# Refining a minibinder against the regulatory protein ArsR

The target, ArsR from Pseudomonadota: MLADDMEKAADAASELLQSLGHRSRLLIMCHLIDGEKSVGQLAALLQTRESTVSQHLALLRKDRLVATRREGQTVFYSIASEPARQLVELLHGLFCPGVGQGR

The starting minibinder, 73 residues long: SSEEEIAEKSLKRFNKVADEFAKKQVKAYFEMKLGEPDVSEEEAEELAEELREKLREFFEKIYEMELEKAKNN

Computed backbone of the complex, before any changes:
């Protein structure tokens, strides 16, 4: 029973670390802490191409770390995993440039 | 006991993944700063250790979440 809970925790935590091991995906999650953002907003924040951000967002969505909301022709992304949010908040001061802890 | 051995193996497995994550993030962080003077292996190790400590805190939070799920089942 306790061993099962520890094993589940180790699996969940390890999978999350592997999903966020890419620097760009971690930075995307950092910028989502304070609210949803579109691909264009994230590309501007990361100073990179929208196609590059879209590829990372697709991987994050496949791992169920982000969710989408459509408004007209724009798609907004938000954090969908509370464990992922907590991990990013713990890492905030080291890897989240200029992003506040506020909502 | 057998349960304690399984728990220790699970923690060791997580620590291995956490160490690799920390090394990768520290490497990426200082690769962005390669044009900066005075980046050293000592600074990288200090940052990696700080990151490993935060990852242990994160694991404890996930473990507590799993314990709460078990109580509600």
């Amino acid at each position: 029973m306790l061993a099962d809970d520890m094993e589940k925790a180790a699996d969940a935590a390890s999978e999350l670390l592997q999903s966020l091991g890419h620097r760009s995906r971690l930075l995307i999650m950092c910028h989502l802490i304070d609210g949803e953002k579109s691909v264009g907003q994230l590309a501007a924040l990361l100073q990179t191409r929208e196609s590059t951000v879209s590829q990372h967002l697709a991987l994050l969505r496949k791992d169920r770390l982000v969710a989408t909301r459509r408004e007209g022709q724009t798609v907004f992304y938000s954090i969908a995993s509370e464990p992922a949010r907590q991990l990013v908040e713990l890492l905030h001061g080291l890897f989240c440039p200029g992003v506040g802890q506020g909502r | 006991s057998s349960e304690e051995e399984i728990a220790e193996k699970s923690l060791k497995r997580f620590n291995k993944v956490a160490d690799e994550f920390a090394k990768k993030q520290v490497k990426a962080y200082f690769e962005m700063k390669l044009g900066e003077p005075d980046v050293s292996e000592e600074e990288a190790e200090e940052l990696a250790e700080e990151l490993r400590e935060k990852l242990r805190e994160f694991f404890e939070k996930i473990y507590e979440m799993e314990l709460e799920k078990a109580k509600n089942n």

The site is mostly helical. One stretch of the target offers small alanines, then Leu17, Leu20 and Gly21, bordered by charged residues. Another runs from Pro83 through several leucines to Phe95. The binder lays two helices across both.

All structures and binding outcomes here are computer predictions, not measurements. Each round starts from the running best, and its replacements carry forward only if they improve on it.

## The hydrophobic centre and its rim

In round 1, Phe21Asn + Lys24Gln seems to diminish predicted affinity sharply. Binder Phe21, on helix 1, nestles among target Leu17, Leu20, Gly21 and Leu91, while binder Lys24 only grazes the surface. The variant cannot be placed reliably, probably because small, polar asparagine is a poor substitute for a ring among leucines.

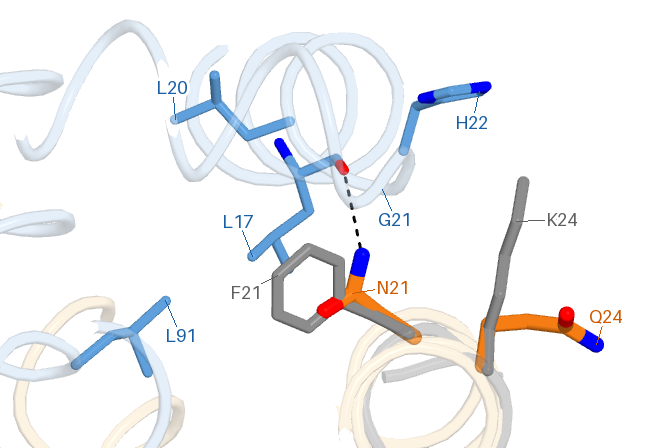
Phe21Asn + Lys24Gln, with old side chains in gray, new ones in orange, and target residues including Leu17, Leu20 and Leu91 in blue. Only one of the repeated predictions is pictured each time, with dashes for its possible hydrogen bonds; a bond that most other predictions lack is treated as absent in the text.

With Lys54Leu + Phe58Met in round 2, modelled affinity drops steeply. On helix 2, position 54 moves from target Leu94 to Leu90, and position 58 trades target Ala13 for Leu17. Binder Gln25 loses its hydrogen bond to the backbone of target Gly21, but these changes hardly explain so large a loss.

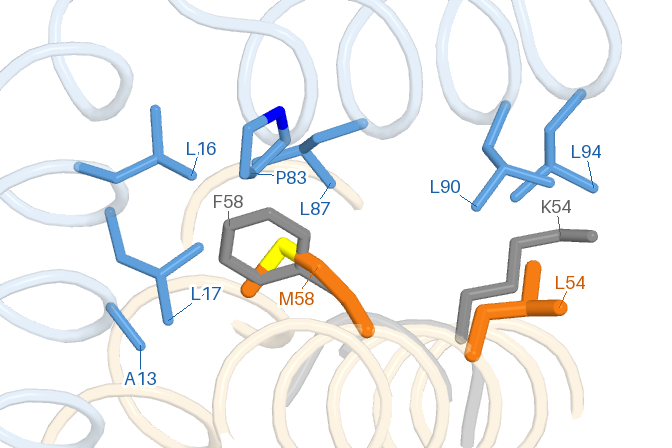
Lys54Leu + Phe58Met beside target Leu16, Leu17, Leu87, Leu90 and Leu94.

Under round 3's Lys24Asn + Met32Asp, the interaction is predicted to be essentially unaffected. Binder Asp32 adds a salt bridge to target Arg23, which methionine merely rests against, and binder Asn24 makes no lasting contact. The charge pair may only repay the cost of shedding water.

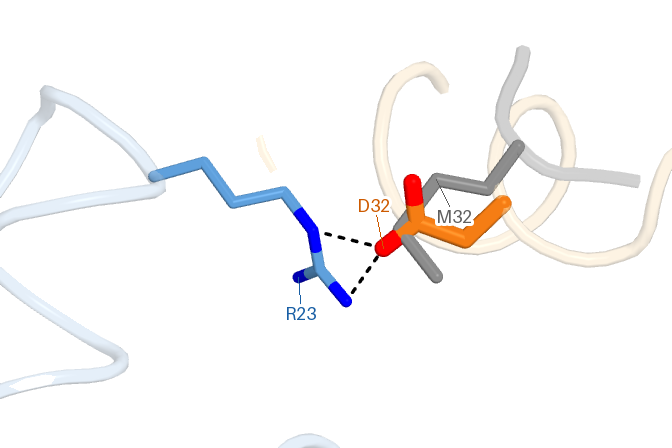
Met32Asp beside target Arg23.

Round 4, Phe58Ile + Lys61Glu, registers little computed change from the running best. Binder position 58 keeps target Leu87 but exchanges Ala13 and Leu16 for Pro83 and Gln86, and binder Glu61 hydrogen-bonds to that glutamine. In this pairing, at least, position 58 needs no aromatic ring.

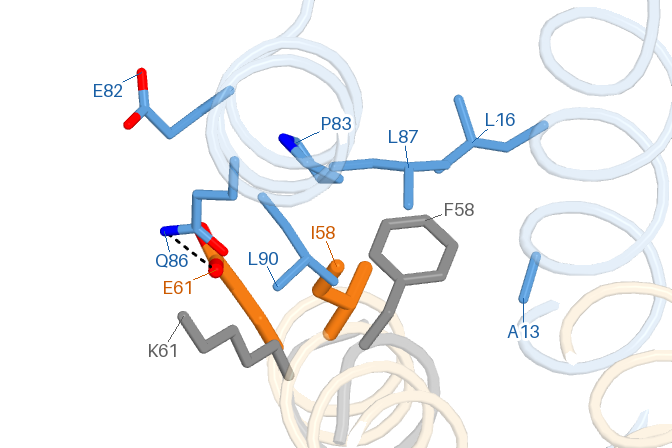
Phe58Ile + Lys61Glu near target Pro83, Gln86 and Leu87.

## The alanine patch and the Leu90 helix

In round 5, Met32Gln + Glu66Ile seems to enhance predicted affinity, and both carry forward. Binder Glu66 lies against target Lys8 and Ala9, whereas isoleucine covers Ala9, Ala12, Ala13 and Pro83, a nonpolar patch that plausibly suits it better. Binder Gln32 leaves target Arg23 and hydrogen-bonds to the backbone of Leu94. The binder also shifts, its Ser10 and Arg13 gaining hydrogen bonds to target Asp11 and Gln18, respectively. Neither replacement can take sole credit.

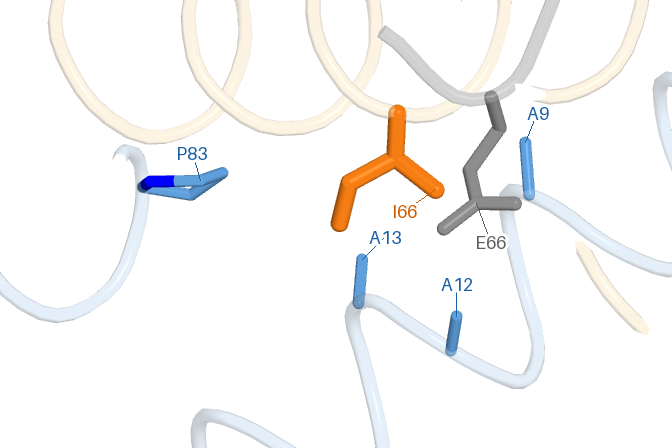
Glu66Ile against target Ala9, Ala12, Ala13 and Pro83, with the old binder laid onto the new pose.

With Gln32Met + Lys54Leu in round 6, affinity is expected to increase, giving a new running best. The restored binder Met32 gives up the backbone hydrogen bond to lean on target Phe95. Binder Leu54 settles against target Leu90, which lysine only brushes. Better hydrophobic matching at either position could account for the gain.

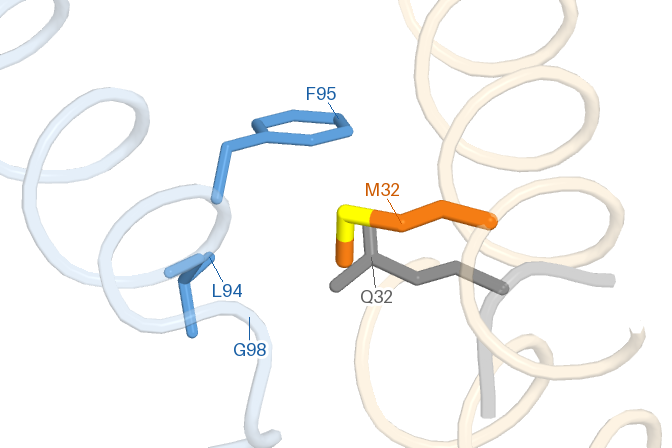
Gln32Met beside target Leu94 and Phe95.

Under round 7's Glu42Lys + Phe58Met, the interaction is predicted to be strongly disfavoured. Beforehand, binder Phe58 touches target Gln86, Leu87 and Leu90, and binder Glu42 has no stable partner on the target. Afterwards no dependable pose emerges, so contacts cannot identify the cause.

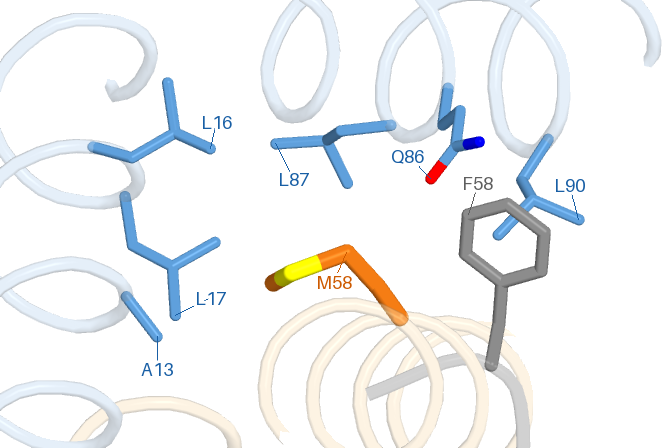
Phe58Met with target Gln86, Leu87 and Leu90.

Round 8, Glu43Lys + Ile66Glu, is a large computed regression from the running best. Binder position 43 stays off the interface. Glutamate at 66 abandons target Ala12, Ala13 and Pro83 for Asp5 and Lys8, keeping Ala9, and the binder shifts. A carboxylate probably fits the nonpolar patch poorly.

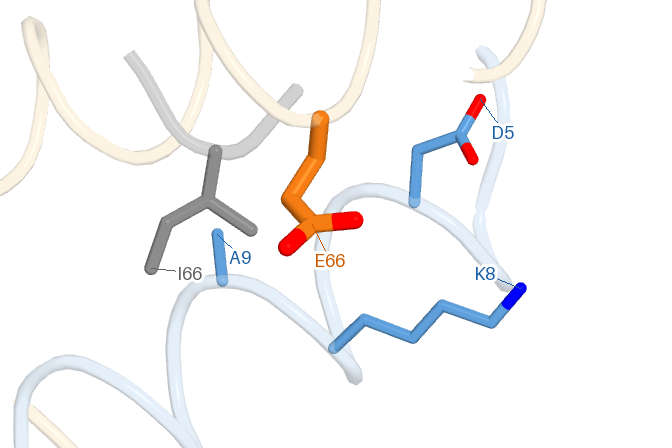
Ile66Glu near target Asp5, Lys8 and Ala9, with the old binder superposed on the new pose.

In round 9, Ser10Ala + Ile66Glu seems to diminish predicted affinity. Binder Ala10 lacks the hydroxyl that bonds to target Asp11, and binder Glu66 again retreats to target Lys8 and Ala9. As the pose moves, binder Arg13 swaps its bond to target Gln18 for a salt bridge with Asp11, apparently too little compensation.

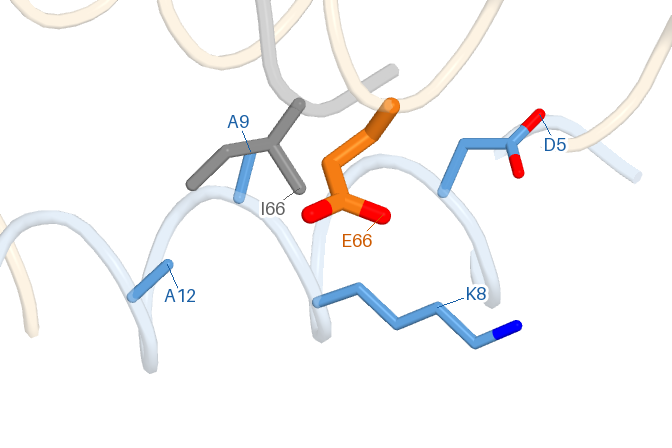
Ile66Glu near target Lys8, Ala9 and Ala12, with the old binder overlaid on the new pose.

With Arg56Lys + Phe58Met in round 10, affinity is expected to rise, and both join the running best. Binder position 56 engages the target neither before nor after, and Met58 meets the same target Gln86, Leu87 and Leu90 as phenylalanine. The contacts do not explain the gain. Phe58Met also appears in the poor outcomes of rounds 2 and 7, so its accompanying replacements seem to matter.

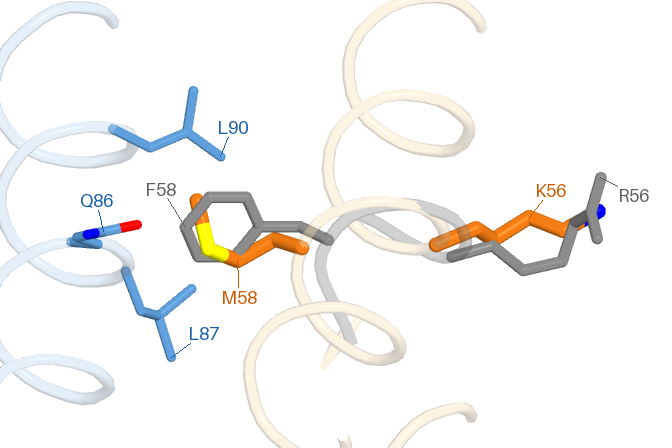
Arg56Lys + Phe58Met with target Gln86, Leu87 and Leu90.

## Along the target's N-terminal helix

Under round 11's Val17Ile + Tyr63Phe, the modelled interaction is about the same. Binder Ile17 retains valine's contacts with target Ser14, Leu17 and Gln18. Binder Phe63 keeps target Ala9 and Ala10 and adds Met6. Both replacements are conservative, and the tyrosine hydroxyl appears dispensable.

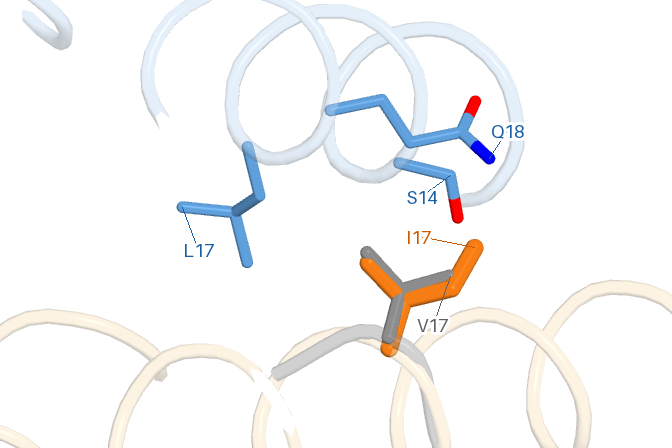
Val17Ile against target Ser14, Leu17 and Gln18.

Round 12, Arg13Pro + Phe14Ile, falls far behind the running best in the prediction. Binder Pro13 loses the hydrogen bond to target Gln18, and binder Ile14 reaches target Ala13 but no longer Leu17. Proline may also distort helix 1, since it lacks the backbone hydrogen that helical bonding needs.

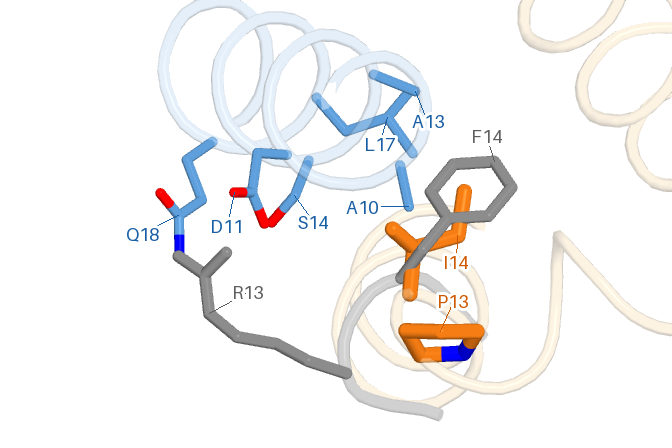
Arg13Pro + Phe14Ile near target Ala13, Leu17 and Gln18.

In round 13, Ala28Glu + Ile66Glu seems to weaken predicted binding greatly. Binder Ala28 sits against target Phe95, which glutamate only skims. Binder Glu66 once more leaves target Ala12 and Ala13. Both replacements bring charge to nonpolar contacts, and either could be costly.

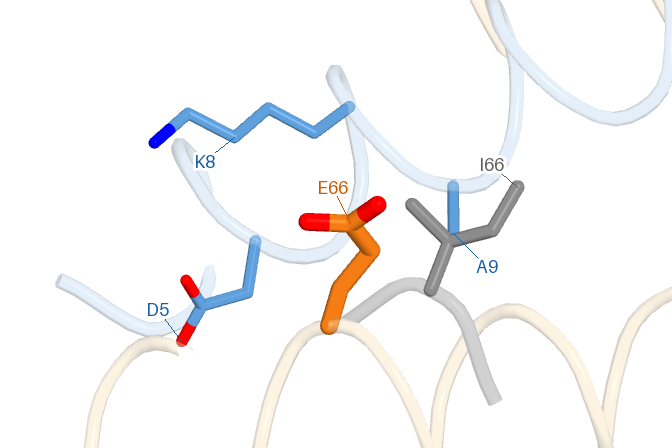
Ile66Glu beside target Asp5, Lys8 and Ala9.

With Met65Gln + Ala70Ile in round 14, affinity is expected to stay roughly put. Binder Ile70 reaches target Asp5, Lys8 and Ala9, where alanine scarcely makes contact. Binder position 65 exchanges packing against target Glu82, Pro83 and Gln86 for a hydrogen bond to Gln86, while binder Lys61 loses its own bond there. Gains and losses may cancel.

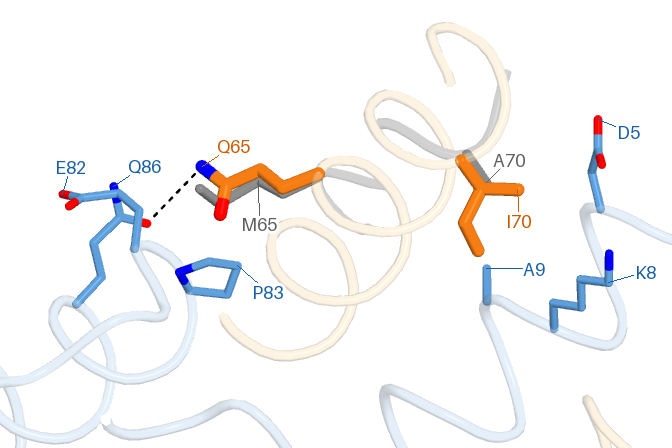
Met65Gln + Ala70Ile with target Asp5, Lys8, Ala9, Glu82, Pro83 and Gln86.

Under round 15's Leu51Tyr + Ile66His, the interaction is predicted to be largely unaffected. Binder Tyr51 makes fuller contact with target Leu94, although binder Leu54 loses target Leu90. Binder His66 stays on the patch, keeping target Ala9 and Ala12 and exchanging Ala13 for Pro83. Histidine is usually uncharged, which may let it remain where glutamate does not.

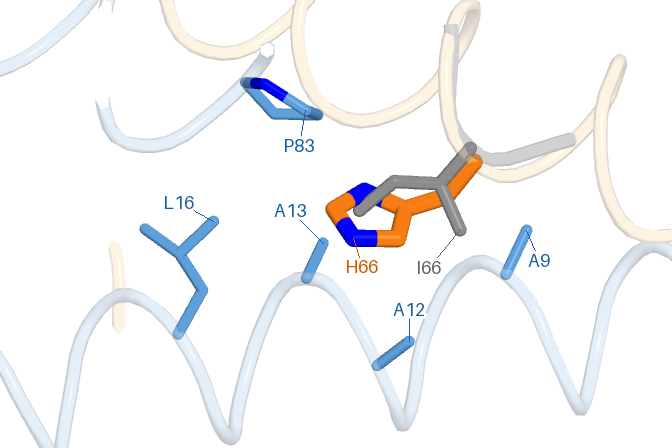
Ile66His against target Ala9, Ala12, Ala13 and Pro83.

## The leucine cluster and Phe95

Round 16, Ile6Leu + Phe21Ile, is a severe computed regression from the running best. Binder Ile6 touches target Glu7 at the edge, while binder Phe21 spans target Leu17, Leu20, Gly21, Leu87 and Leu91. The variant has no trustworthy placement. Alongside round 1, this suggests that position 21 needs the ring's size and shape as well as hydrophobicity, though neither round changes it alone.

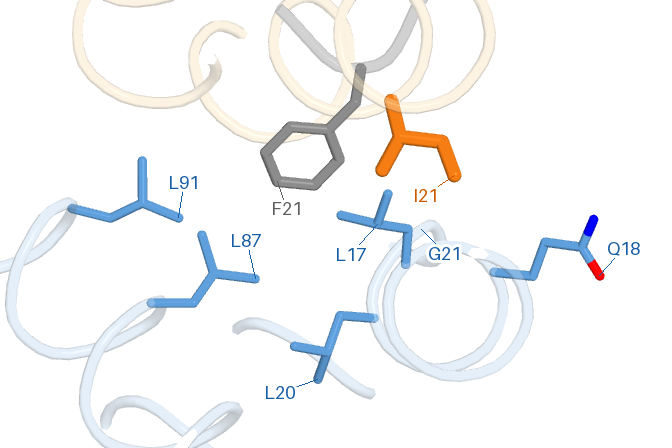
Phe21Ile among target Leu17, Leu20, Gly21, Leu87 and Leu91.

In round 17, Leu51Ala + Met58Pro seems to reduce predicted affinity drastically. Binder Leu51 only grazes target Leu91 and Leu94, but binder Met58 rests on target Gln86, Leu87 and Leu90. No convincing complex emerges, plausibly because proline both removes that side chain's reach and disrupts helix 2.

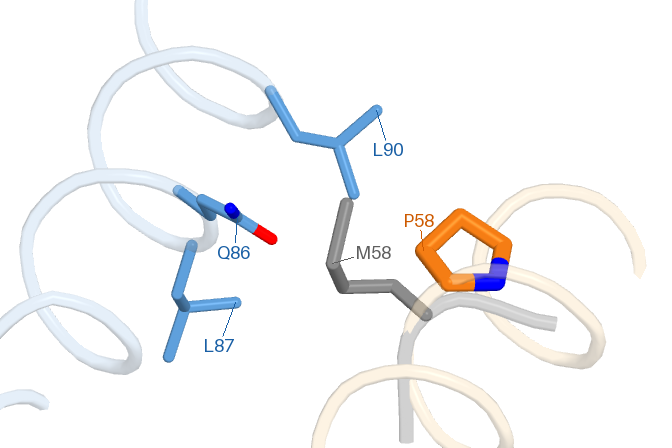
Met58Pro with target Gln86, Leu87 and Leu90.

With Tyr29Gly + Met58Leu in round 18, modelled affinity decreases sharply. Binder Tyr29 covers target Leu94 and Phe95, whereas glycine leaves only a trace of contact and may loosen the helix. The pose shifts, and binder Leu58 keeps target Leu87 but trades Gln86 and Leu90 for Pro83.

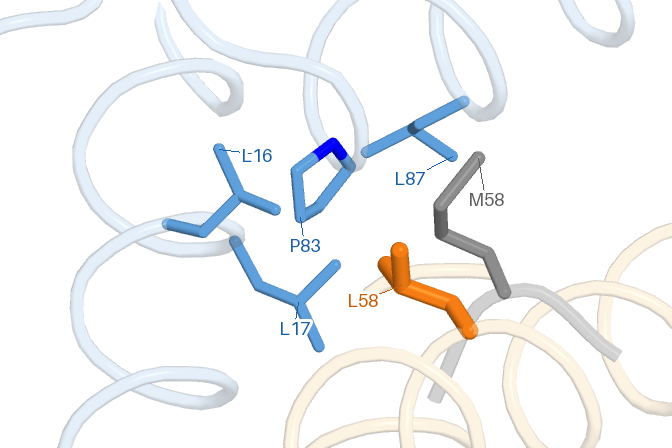
Met58Leu near target Leu16, Leu17, Pro83 and Leu87, with the old binder laid onto the new pose.

Under round 19's Tyr29Phe + Leu55Ile, the interaction is predicted to be disfavoured. Binder Phe29 holds target Phe95 but loses Leu94, and binder position 55 remains marginal. The missing hydroxyl may shorten the side chain's reach, or branched isoleucine may suit the helix less well.

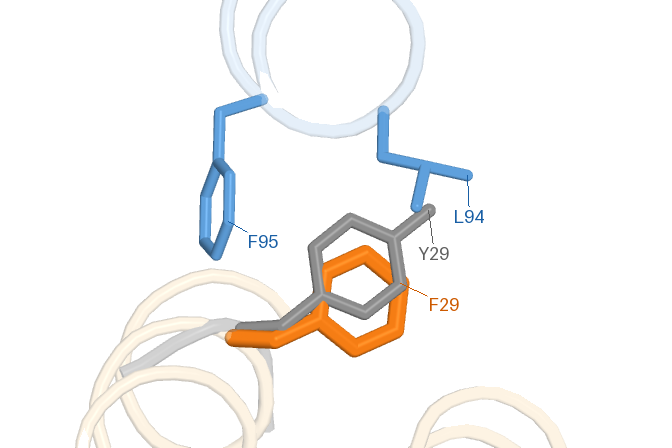
Tyr29Phe beside target Leu94 and Phe95.

## The interface as a whole

The overall best is the design from round 10, predicted to bind far better than the start. It carries Lys54Leu + Arg56Lys + Phe58Met + Glu66Ile, with position 32 back at methionine.

Its sequence: SSEEEIAEKSLKRFNKVADEFAKKQVKAYFEMKLGEPDVSEEEAEELAEELRELLKEMFEKIYEMILEKAKNN

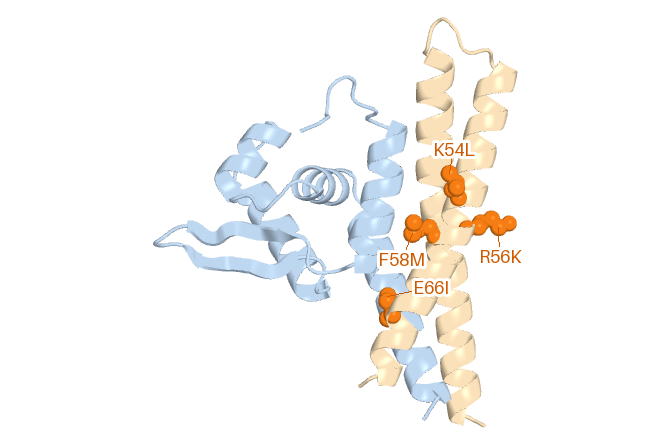
The final complex, with the target in pale blue, the binder in pale orange and side chains that differ from the start as orange spheres.

The predictions favour a binder that spans both hydrophobic stretches of ArsR, although paired replacements make each preference an inference. On helix 1, they favour aromatic side chains: Phe21 in the target's leucine cluster, Phe14 against target Ala13 and Leu17, and Tyr29 over target Leu94 and Phe95. The binder's nonpolar Ala28 and Met32 also flank that target phenylalanine, while its Ser10 and Arg13 supply hydrogen bonds to target Asp11 and Gln18.

On helix 2, they favour Leu54 against target Leu90, a hydrophobic residue at 58 against target Leu87, and Ile66 on the alanine patch. The best choice at 58 depends on context, and histidine appears tolerable at 66.

The predictions argue against glutamate at binder position 66, smaller side chains in place of helix 1's interface aromatics, and proline or glycine within the helices. Added salt bridges or packing at the rim bring no clear predicted benefit in the pairs that introduce Asp32 or Ile70.